# Reading a minibinder's interface with an MmcQ/YjbR protein

The target is an MmcQ/YjbR family DNA-binding protein from Pseudomonadota.

Target sequence: MNLKRYNQYCRSKHASTYVNQWGGSDVWKIGGKVFALARVDKNDILGISFKTSEANFYFLREKDNYRPAPYLASRGMLWIQYYDSTLKHSLATDSDPIIDEELAYYLDESYRLVSLNLTKKLQRELGLI

Starting minibinder sequence: PPPTPLALLDAYLESRRRRGEDPPDDPDDLYGAAKEALSLVGNKSEEAADAIMVAYFDPDAALQ

This is the structural model for those sequences.
Amino acid sequence: MNLKRYNQYCRSKHASTYVNQWGGSDVWKIGGKVFALARVDKNDILGISFKTSEANFYFLREKDNYRPAPYLASRGMLWIQYYDSTLKHSLATDSDPIIDEELAYYLDESYRLVSLNLTKKLQRELGLI
Amino acid sequence: PPPTPLALLDAYLESRRRRGEDPPDDPDDLYGAAKEALSLVGNKSEEAADAIMVAYFDPDAALQ
């Protein structure tokens, strides 16, 4: 997943909002809460961080190119970072559709989990319920 | 040795935990805690709080 596709996918989530913050990261929020964060260097993604269920956290921490998000996981937060040195690959059209679909699944799960932690009033106001 | 910004945040979160406060449950709560921890030592710089958050999401941070 390249930077353009990451941002297009996050923007497609209902009521999502974008902010550039924390050292130029591409941050996506639902109800003012972060569900996805991409560390960026010269238009390349250094890593994508997202919230997981406990089961997905356990699974992903052992999976190639996934790891517990630095420092967040050490504080007990169930966050995973996807990192891959090939994210700097010059041929963005060569992205692996299997990996892109996999990341989209985990981004959807992060969006869902973060949305569920919002108040019911806010969820109704945003059209989430 | 003088505490790093990350060590300041760790001490602040531990103090909150000892007082029975909930741990941060998302990055925005953590950012708020980072700003609070820095302000206790007279540092109100948003750049310093942002640097803490960058360290949390830096792909190489786990190698330090």
């Amino acid at each position: 997943m390249n930077l353009k596709r990451y941002n297009q996918y996050c923007r497609s989530k209902h009521a999502s909002t974008y902010v550039n913050q924390w050292g130029g990261s591409d941050v996506w929020k639902i109800g003012g809460k972060v569900f996805a964060l991409a560390r960026v260097d010269k238009n390349d993604i250094l890593g994508i961080s997202f919230k997981t269920s406990e089961a997905n956290f356990y699974f992903l921490r052992e999976k190639d190119n996934y790891r517990p998000a630095p420092y967040l996981a050490s504080r007990g937060m169930l966050w995973i970072q996807y990192y891959d040195s090939t994210l700097k690959h010059s041929l963005a059209t060569d992205s692996d559709p299997i990996i892109d679909e996999e990341l989209a699944y985990y981004l959807d799960e992060s969006y869902r989990l973060v949305s569920l932690n919002l108040t019911k009033k806010l969820q109704r106001e945003l059209g989430l319920i | 040795p003088p505490p790093t910004p990350l060590a300041l945040l760790d001490a602040y979160l531990e103090s909150r935990r000892r007082r029975g406060e909930d741990p941060p449950d998302d990055p925005d709560d953590l950012y708020g805690a980072a700003k609070e921890a820095l302000s206790l030592v007279g540092n109100k710089s948003e750049e310093a709080a942002d640097a803490i958050m960058v360290a949390y999401f830096d792909p190489d941070a786990a190698l330090q």

All structures and binding outcomes here are computed predictions, and none has been measured.

## The helices around the target's W22

Does M53→R make the binder stick better to the target? No, it makes predicted binding worse. M53, in the binder's third helix, rests against the target's W22, and with arginine there the binder finds no convincing placement. Methionine offers a flexible, nonpolar surface to the tryptophan ring, and a charged group may be a poor replacement. We keep the starting design.

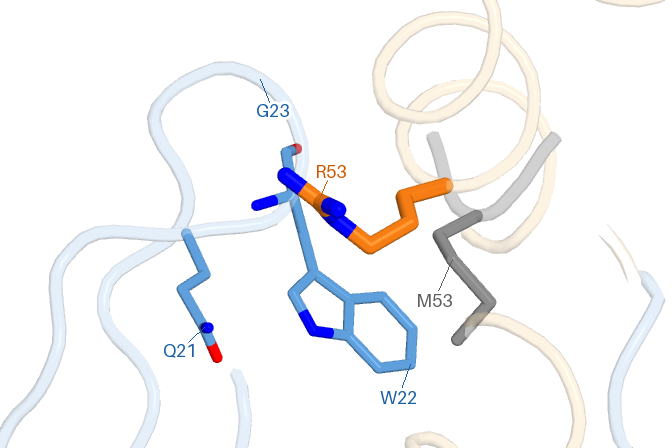
M53→R beside target Q21, W22 and G23, with the old side chain gray, the new one orange and the target's residues blue. Throughout, dashed lines are the polar contacts of just the one model drawn; a bond that most other predictions lack is treated as absent in the text.

Is a variant with Y31→T and V54→L worth synthesizing for tighter binding? No, it is predicted to bind worse. The binder's Y31, in the second helix, lies against target W22, while its V54, in the third, only grazes target W22, G23 and R39. The variant yields no reliable complex. Losing the aromatic ring could be responsible, as could crowding by leucine, and this trial cannot separate them.

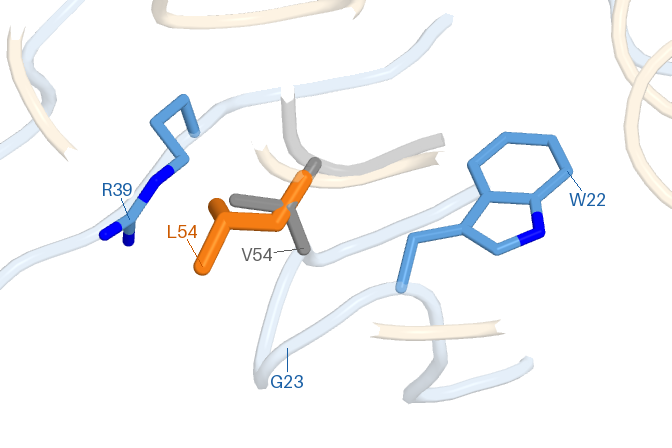
V54→L with target W22, G23 and R39.

Do P27→L and V54→A leave binding intact? Yes, predicted binding is essentially untouched. Early in the second helix, leucine keeps proline's contacts with target W22, V34 and W79 and also reaches L72. Alanine settles against target W22, and the binder's D50 gains hydrogen bonds to the target backbone at W22 and G23. These added contacts bring no net benefit, so the pair is set aside.

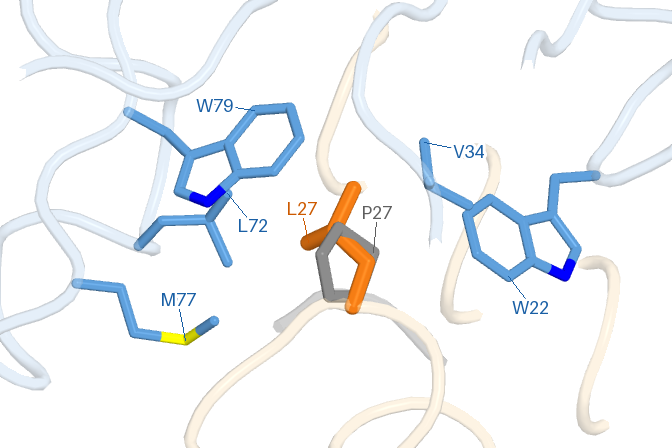
P27→L among target W22, V34, L72, M77 and W79.

## The approach to the second helix

With D28→S, does the binder become less sticky? No, it is modelled as about equally sticky. D28, in the second helix, forms a salt bridge with target K29 and a hydrogen bond to the backbone of target V34. The shorter serine only brushes that area, and elsewhere binder L6 leaves target Y71. The salt bridge seems dispensable, perhaps because water competes for both charges. We carry nothing forward.

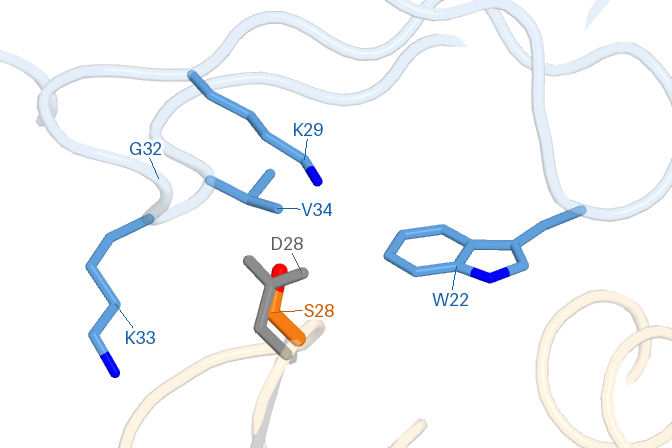
D28→S near target K29, G32, K33 and V34.

What would you expect P24→D to do to binding strength? The prediction is that it weakens it. Either residue, in the loop before the second helix, only skims target M77. Binder D25 and D58 even gain salt bridges with target K51 and R39, so the contacts do not explain the result. Proline restricts the backbone and may help hold this loop in shape. It stays.

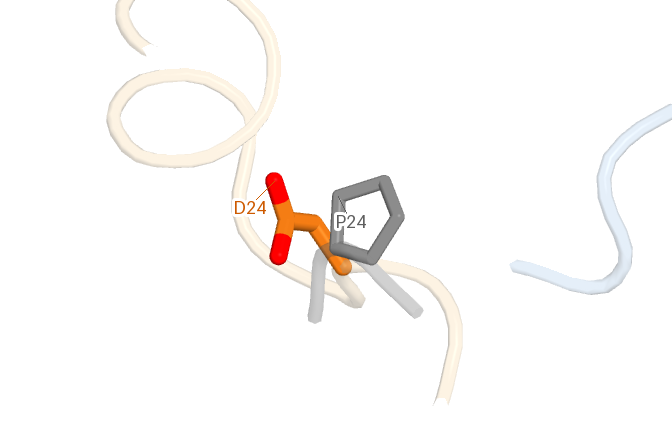
P24→D, with no target residue close enough to be drawn.

## The patches at target R75 and W22

Do L13→Q and V54→I make the binder stick better? No, predicted binding stays roughly where it was. L13, in the first helix, leans on target R75, whereas glutamine makes no lasting contact. Isoleucine at 54 meets target W22 and G23 more fully than valine does. A loss and a gain may cancel, or neither may matter much, and neither substitution is kept.

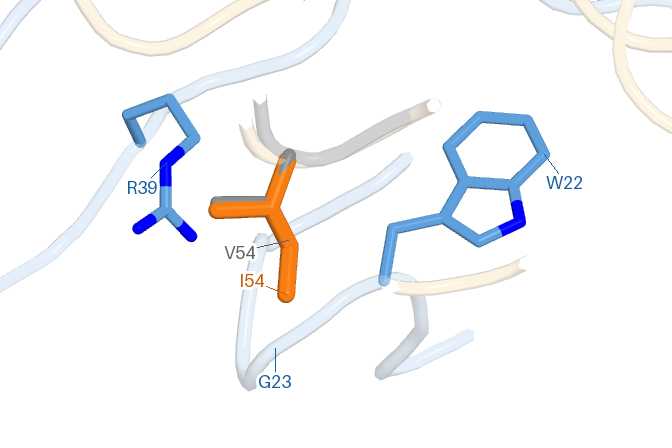
V54→I beside target W22, G23 and R39.

Is D28→N worth making for a tighter grip? Probably not, since computed binding looks unchanged. Asparagine has aspartate's shape without its charge. It trades the bonds to target K29 and V34 for contact with W22 and a hydrogen bond to the G32 backbone, while binder D29 loses its salt bridge with target K33. Again position 28 seems not to need a charge, and the starting design stands.

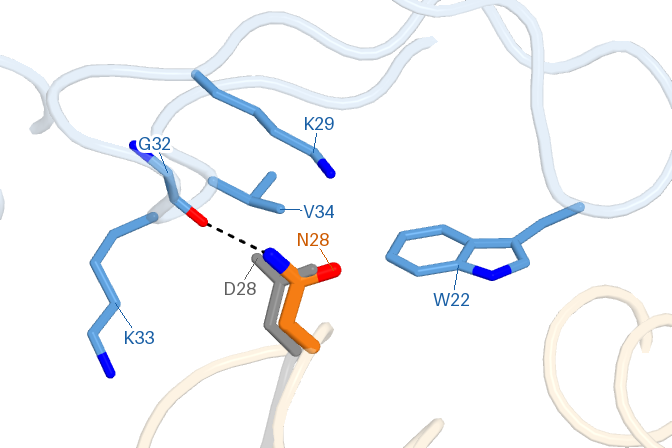
D28→N with target W22, K29, G32, K33 and V34.

Does binding survive L6→D together with V41→T? Yes, and it is predicted to improve. In the first helix, L6 lies against target Y71, whereas aspartate forms a salt bridge with target R75, already the partner of binder D10. Position 41, in the second helix, has no stable target contact before or after. Elsewhere, binder L30 and P59 pick up target L72 and Y83, and binder L13 lets go of R75.

Another carboxylate beside the positive arginine is the likelier cause, although neither substitution is tested alone. Both enter the best design so far.

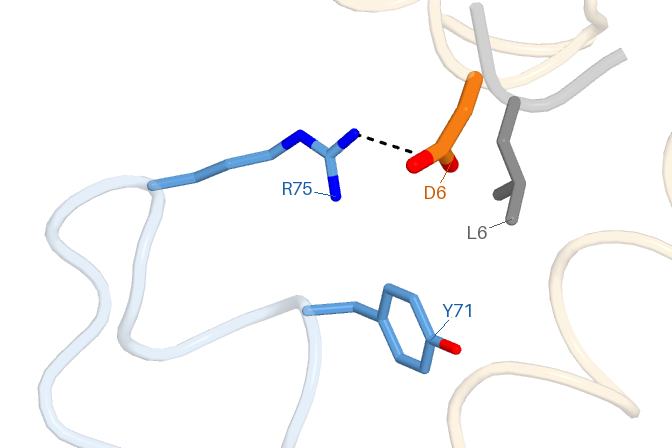
L6→D beside target Y71 and R75.

## The tail loop and the second helix

Does D58→L make this new design less sticky? Yes, far less, by prediction. D58, in the tail loop after the third helix, sits at the fringe of target R39 and L46. Leucine presses against R39, but binder F57 loses that residue, and binder L30 and Y56 both lose target L72. A nonpolar group beside the arginine may unsettle the neighbouring packing, so aspartate stays.

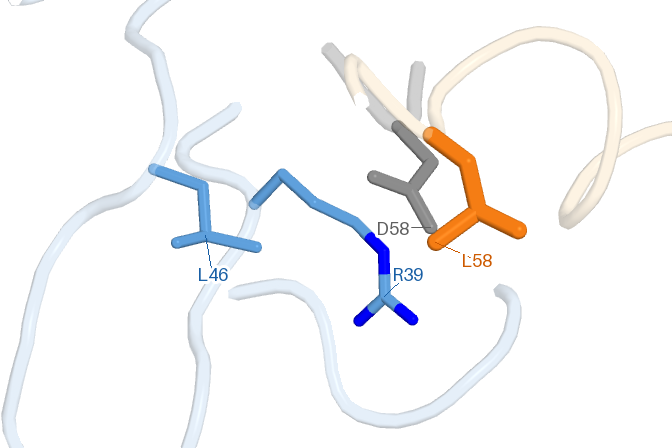
D58→L near target R39 and L46.

What should D28→N and Y31→T do together? They are predicted to weaken binding severely. Beforehand, these second-helix residues pair with target K29 and cover target W22, respectively, and afterwards no trustworthy bound arrangement emerges. Since D28→N alone is harmless in the starting design, suspicion falls on threonine, which is too small to replace tyrosine's broad ring. Both are discarded.

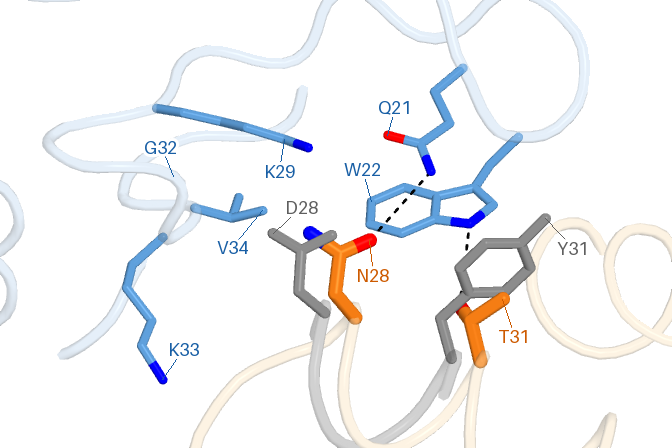
D28→N and Y31→T with target Q21, W22, K29 and V34.

## Side chains facing target R75

Does D10→Y give the binder a better hold? No, modelled binding gets worse. This first-helix aspartate forms a salt bridge with target R75. Tyrosine still lies against the arginine but cannot pair with its charge, and binder F57 also loses contact with target W22. An acid appears to suit this spot better than a ring, and D10 remains.

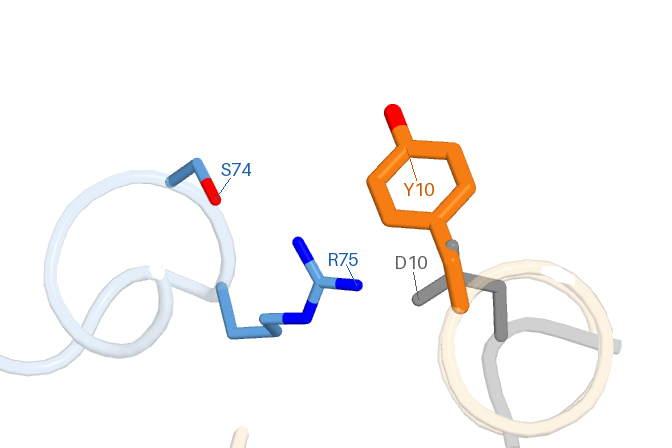
D10→Y beside target S74 and R75.

Would L9→I with Y56→I be worth synthesizing? No, it is expected to bind far worse. In the first helix, I9 sits closer against target R75 than leucine does. In the third, I56 retains target Y71 and L72 but loses tyrosine's packing and hydrogen bond with R75. Binder P59 and A62 also part from target Y83 and P70. The missing tyrosine is a plausible cause, though the substitutions arrive together, and we drop both.

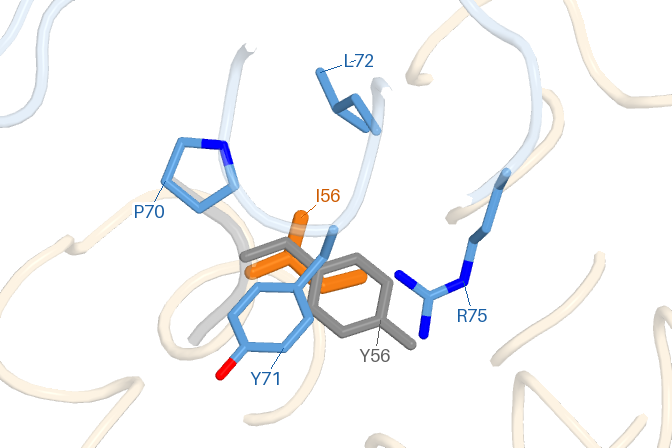
Y56→I among target P70, Y71, L72 and R75.

Does Y56→F leave binding intact? No, it impairs predicted binding. Phenylalanine keeps the ring against target Y71 and L72 but neither hydrogen-bonds to target R75 nor rests on it. Only the hydroxyl has been removed, which suggests that this group helps secure the arginine. Tyrosine stays.

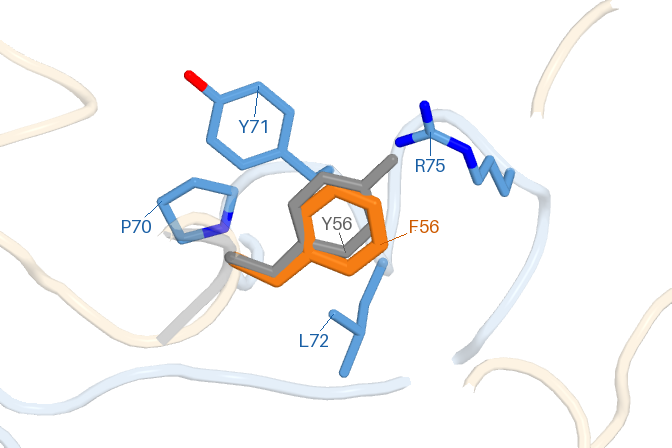
Y56→F with target P70, Y71, L72 and R75.

## Around target W22 and R39

With V54→A, does the binder lose some stickiness? No, it is predicted to become stickier. Both side chains touch target W22, but with alanine the binder's backbone also hydrogen-bonds to target R39. Binder D50 gains hydrogen bonds to the backbone of target W22 and G23, and binder P27 reaches target M77, although binder F57 leaves R39.

The smaller side chain probably lets the third helix sit closer. Its earlier pairing with P27→L shows no gain, perhaps because of that leucine or the different parent design. A54 joins the best design so far.

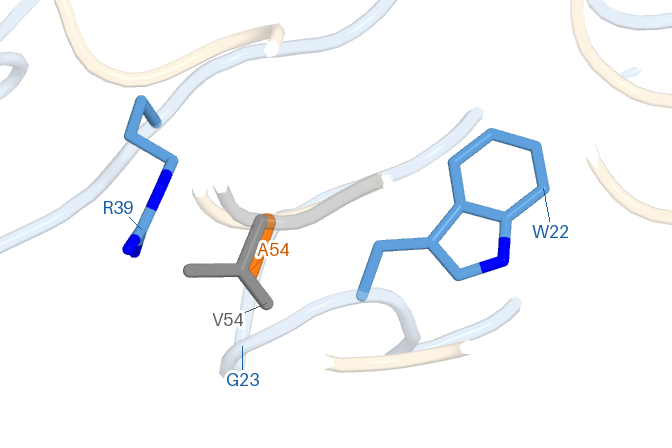
V54→A beside target W22, G23 and R39.

What do you expect from D58→E with P59→M? Computed binding becomes much weaker. The longer glutamate turns a glancing contact with target R39 into a salt bridge. Methionine, however, keeps neither proline's packing against target R39, L46 and Y83 nor its backbone hydrogen bond to target R67. Binder A54 also loses its bond to R39. The new charge pair apparently cannot make up for a dislodged tail, and neither substitution is kept.

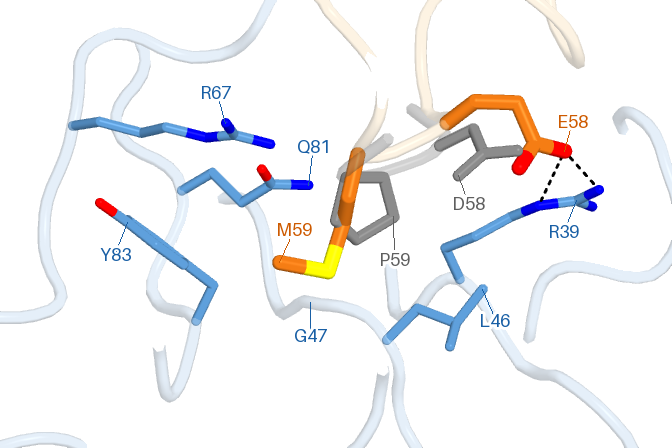
P59→M and D58→E with target R39, L46, R67, Q81 and Y83.

Do Y31→V and A62→R help the binder stick? No, predicted binding is far worse. Y31 lies on target W22, and A62, in the tail, grazes target Y71, but the variant has no dependable placement to inspect. Every trial that removes Y31 ends this way, which points to its ring, although a second substitution is always present. We retain the previous design.

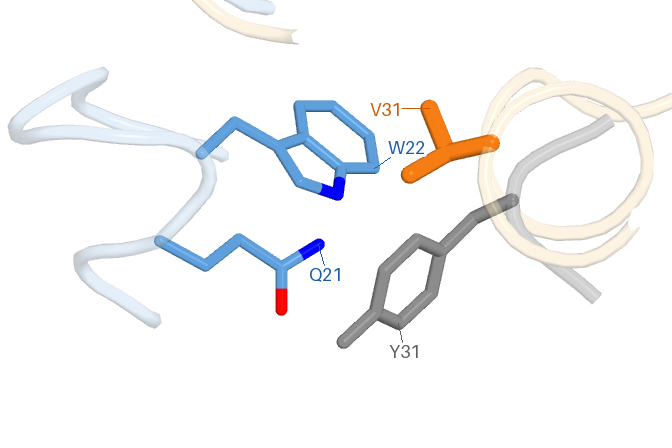
Y31→V beside target Q21 and W22.

## From target L46 to Y71 and L72

Is P59→Y worth making for tighter binding? No, it is predicted to bind far worse. Tyrosine preserves the contacts with target L46 and Y83 and the backbone bond to R67, but no longer touches R39. Binder A54, L9 and D25 also lose their links to target R39, R75 and K51, respectively. Together with the methionine result, this suggests that proline's compact, rigid ring helps seat the binder. P59 stays.

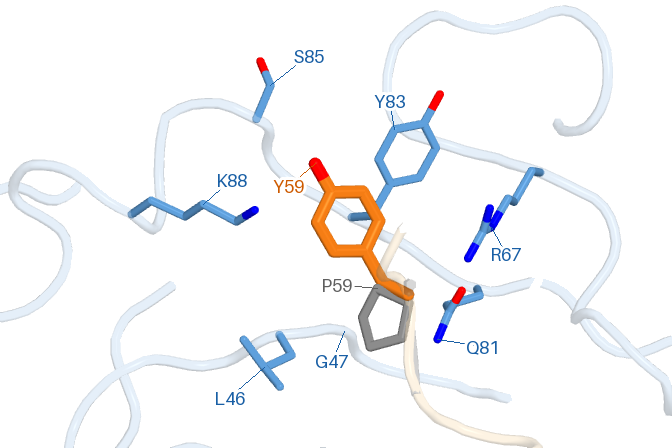
P59→Y among target L46, R67, Q81 and Y83.

Is binding preserved with L30→N and A62→N? No, it is badly impaired in the prediction. L30, in the second helix, spans target L72 and M77, while asparagine reaches only L72. N62 loses alanine's faint contact with target Y71, and binder P59 slips from target R39. A polar amide probably suits the greasy leucine and methionine patch poorly, but either substitution could contribute, and both are dropped.

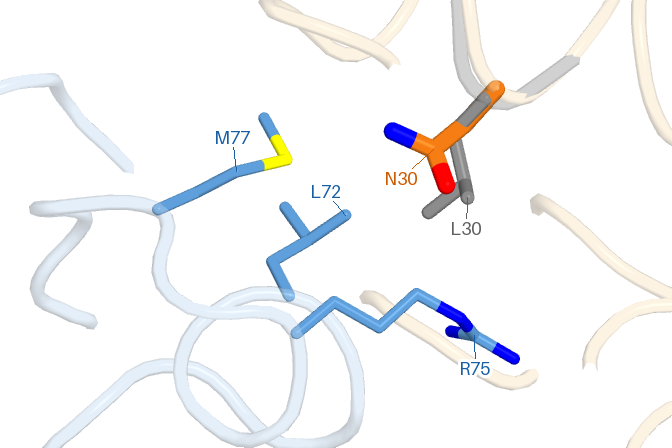
L30→N near target L72, R75 and M77.

Do D28→A and A62→P make the binder less sticky? No, it is modelled as stickier. A28 gives up the salt bridge with target K29 and only brushes the surface, while P62 rests on target Y71, which alanine scarcely reaches. Binder D26 exchanges its salt bridge with target K33 for packing there and a hydrogen bond to the V34 backbone, and the backbone of binder D58 bonds to target R67. Binder D25 and P59 lose their links to target K51 and R39.

Proline may stiffen the tail while offering a nonpolar face to the tyrosine, but the credit cannot be divided. Both substitutions are kept.

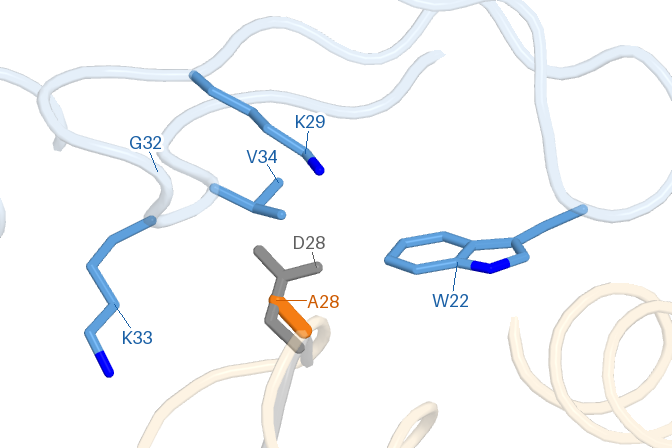
D28→A with target W22, K29, G32, K33 and V34.

## The whole interface

The best design overall carries L6→D, D28→A, V41→T, V54→A and A62→P. Its interface is modelled with confidence, and it is predicted to bind far better than the start.

Final sequence: PPPTPDALLDAYLESRRRRGEDPPDDPADLYGAAKEALSLTGNKSEEAADAIMAAYFDPDAPLQ

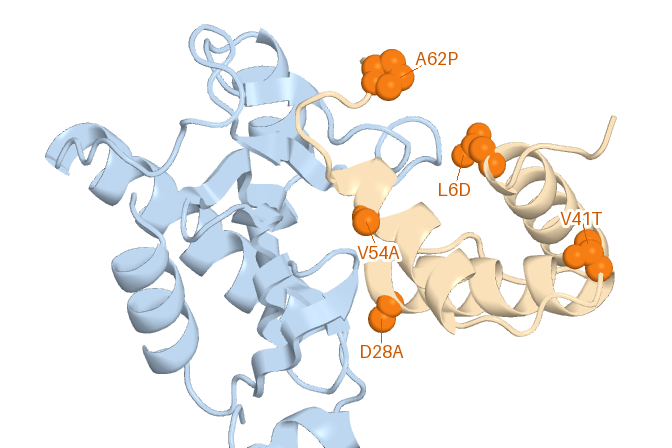
The final complex, with the target pale blue, the binder pale orange and the side chains that differ from the start as orange spheres.

What, then, does this target want? Around its W22, the predictions favor a largely nonpolar enclosure made by binder P27, Y31, M53 and F57, with a small alanine at 54 and D50 bonding to the target backbone. At target R75, they favor acids at binder positions 6 and 10 and a tyrosine at 56, hydroxyl included. Nearby, binder L30 supplies a hydrophobic partner for target L72.

Along the binder's tail, they favor D58 and P59, whose backbones bond to target R67, and probably proline at 62 against target Y71. Binder position 28 tolerates small neutral residues. The predictions argue against arginine at 53, leucine at 58, smaller nonaromatic residues at 31 or 56, and replacing the loop prolines at 24 and 59, even when a new salt bridge appears in exchange.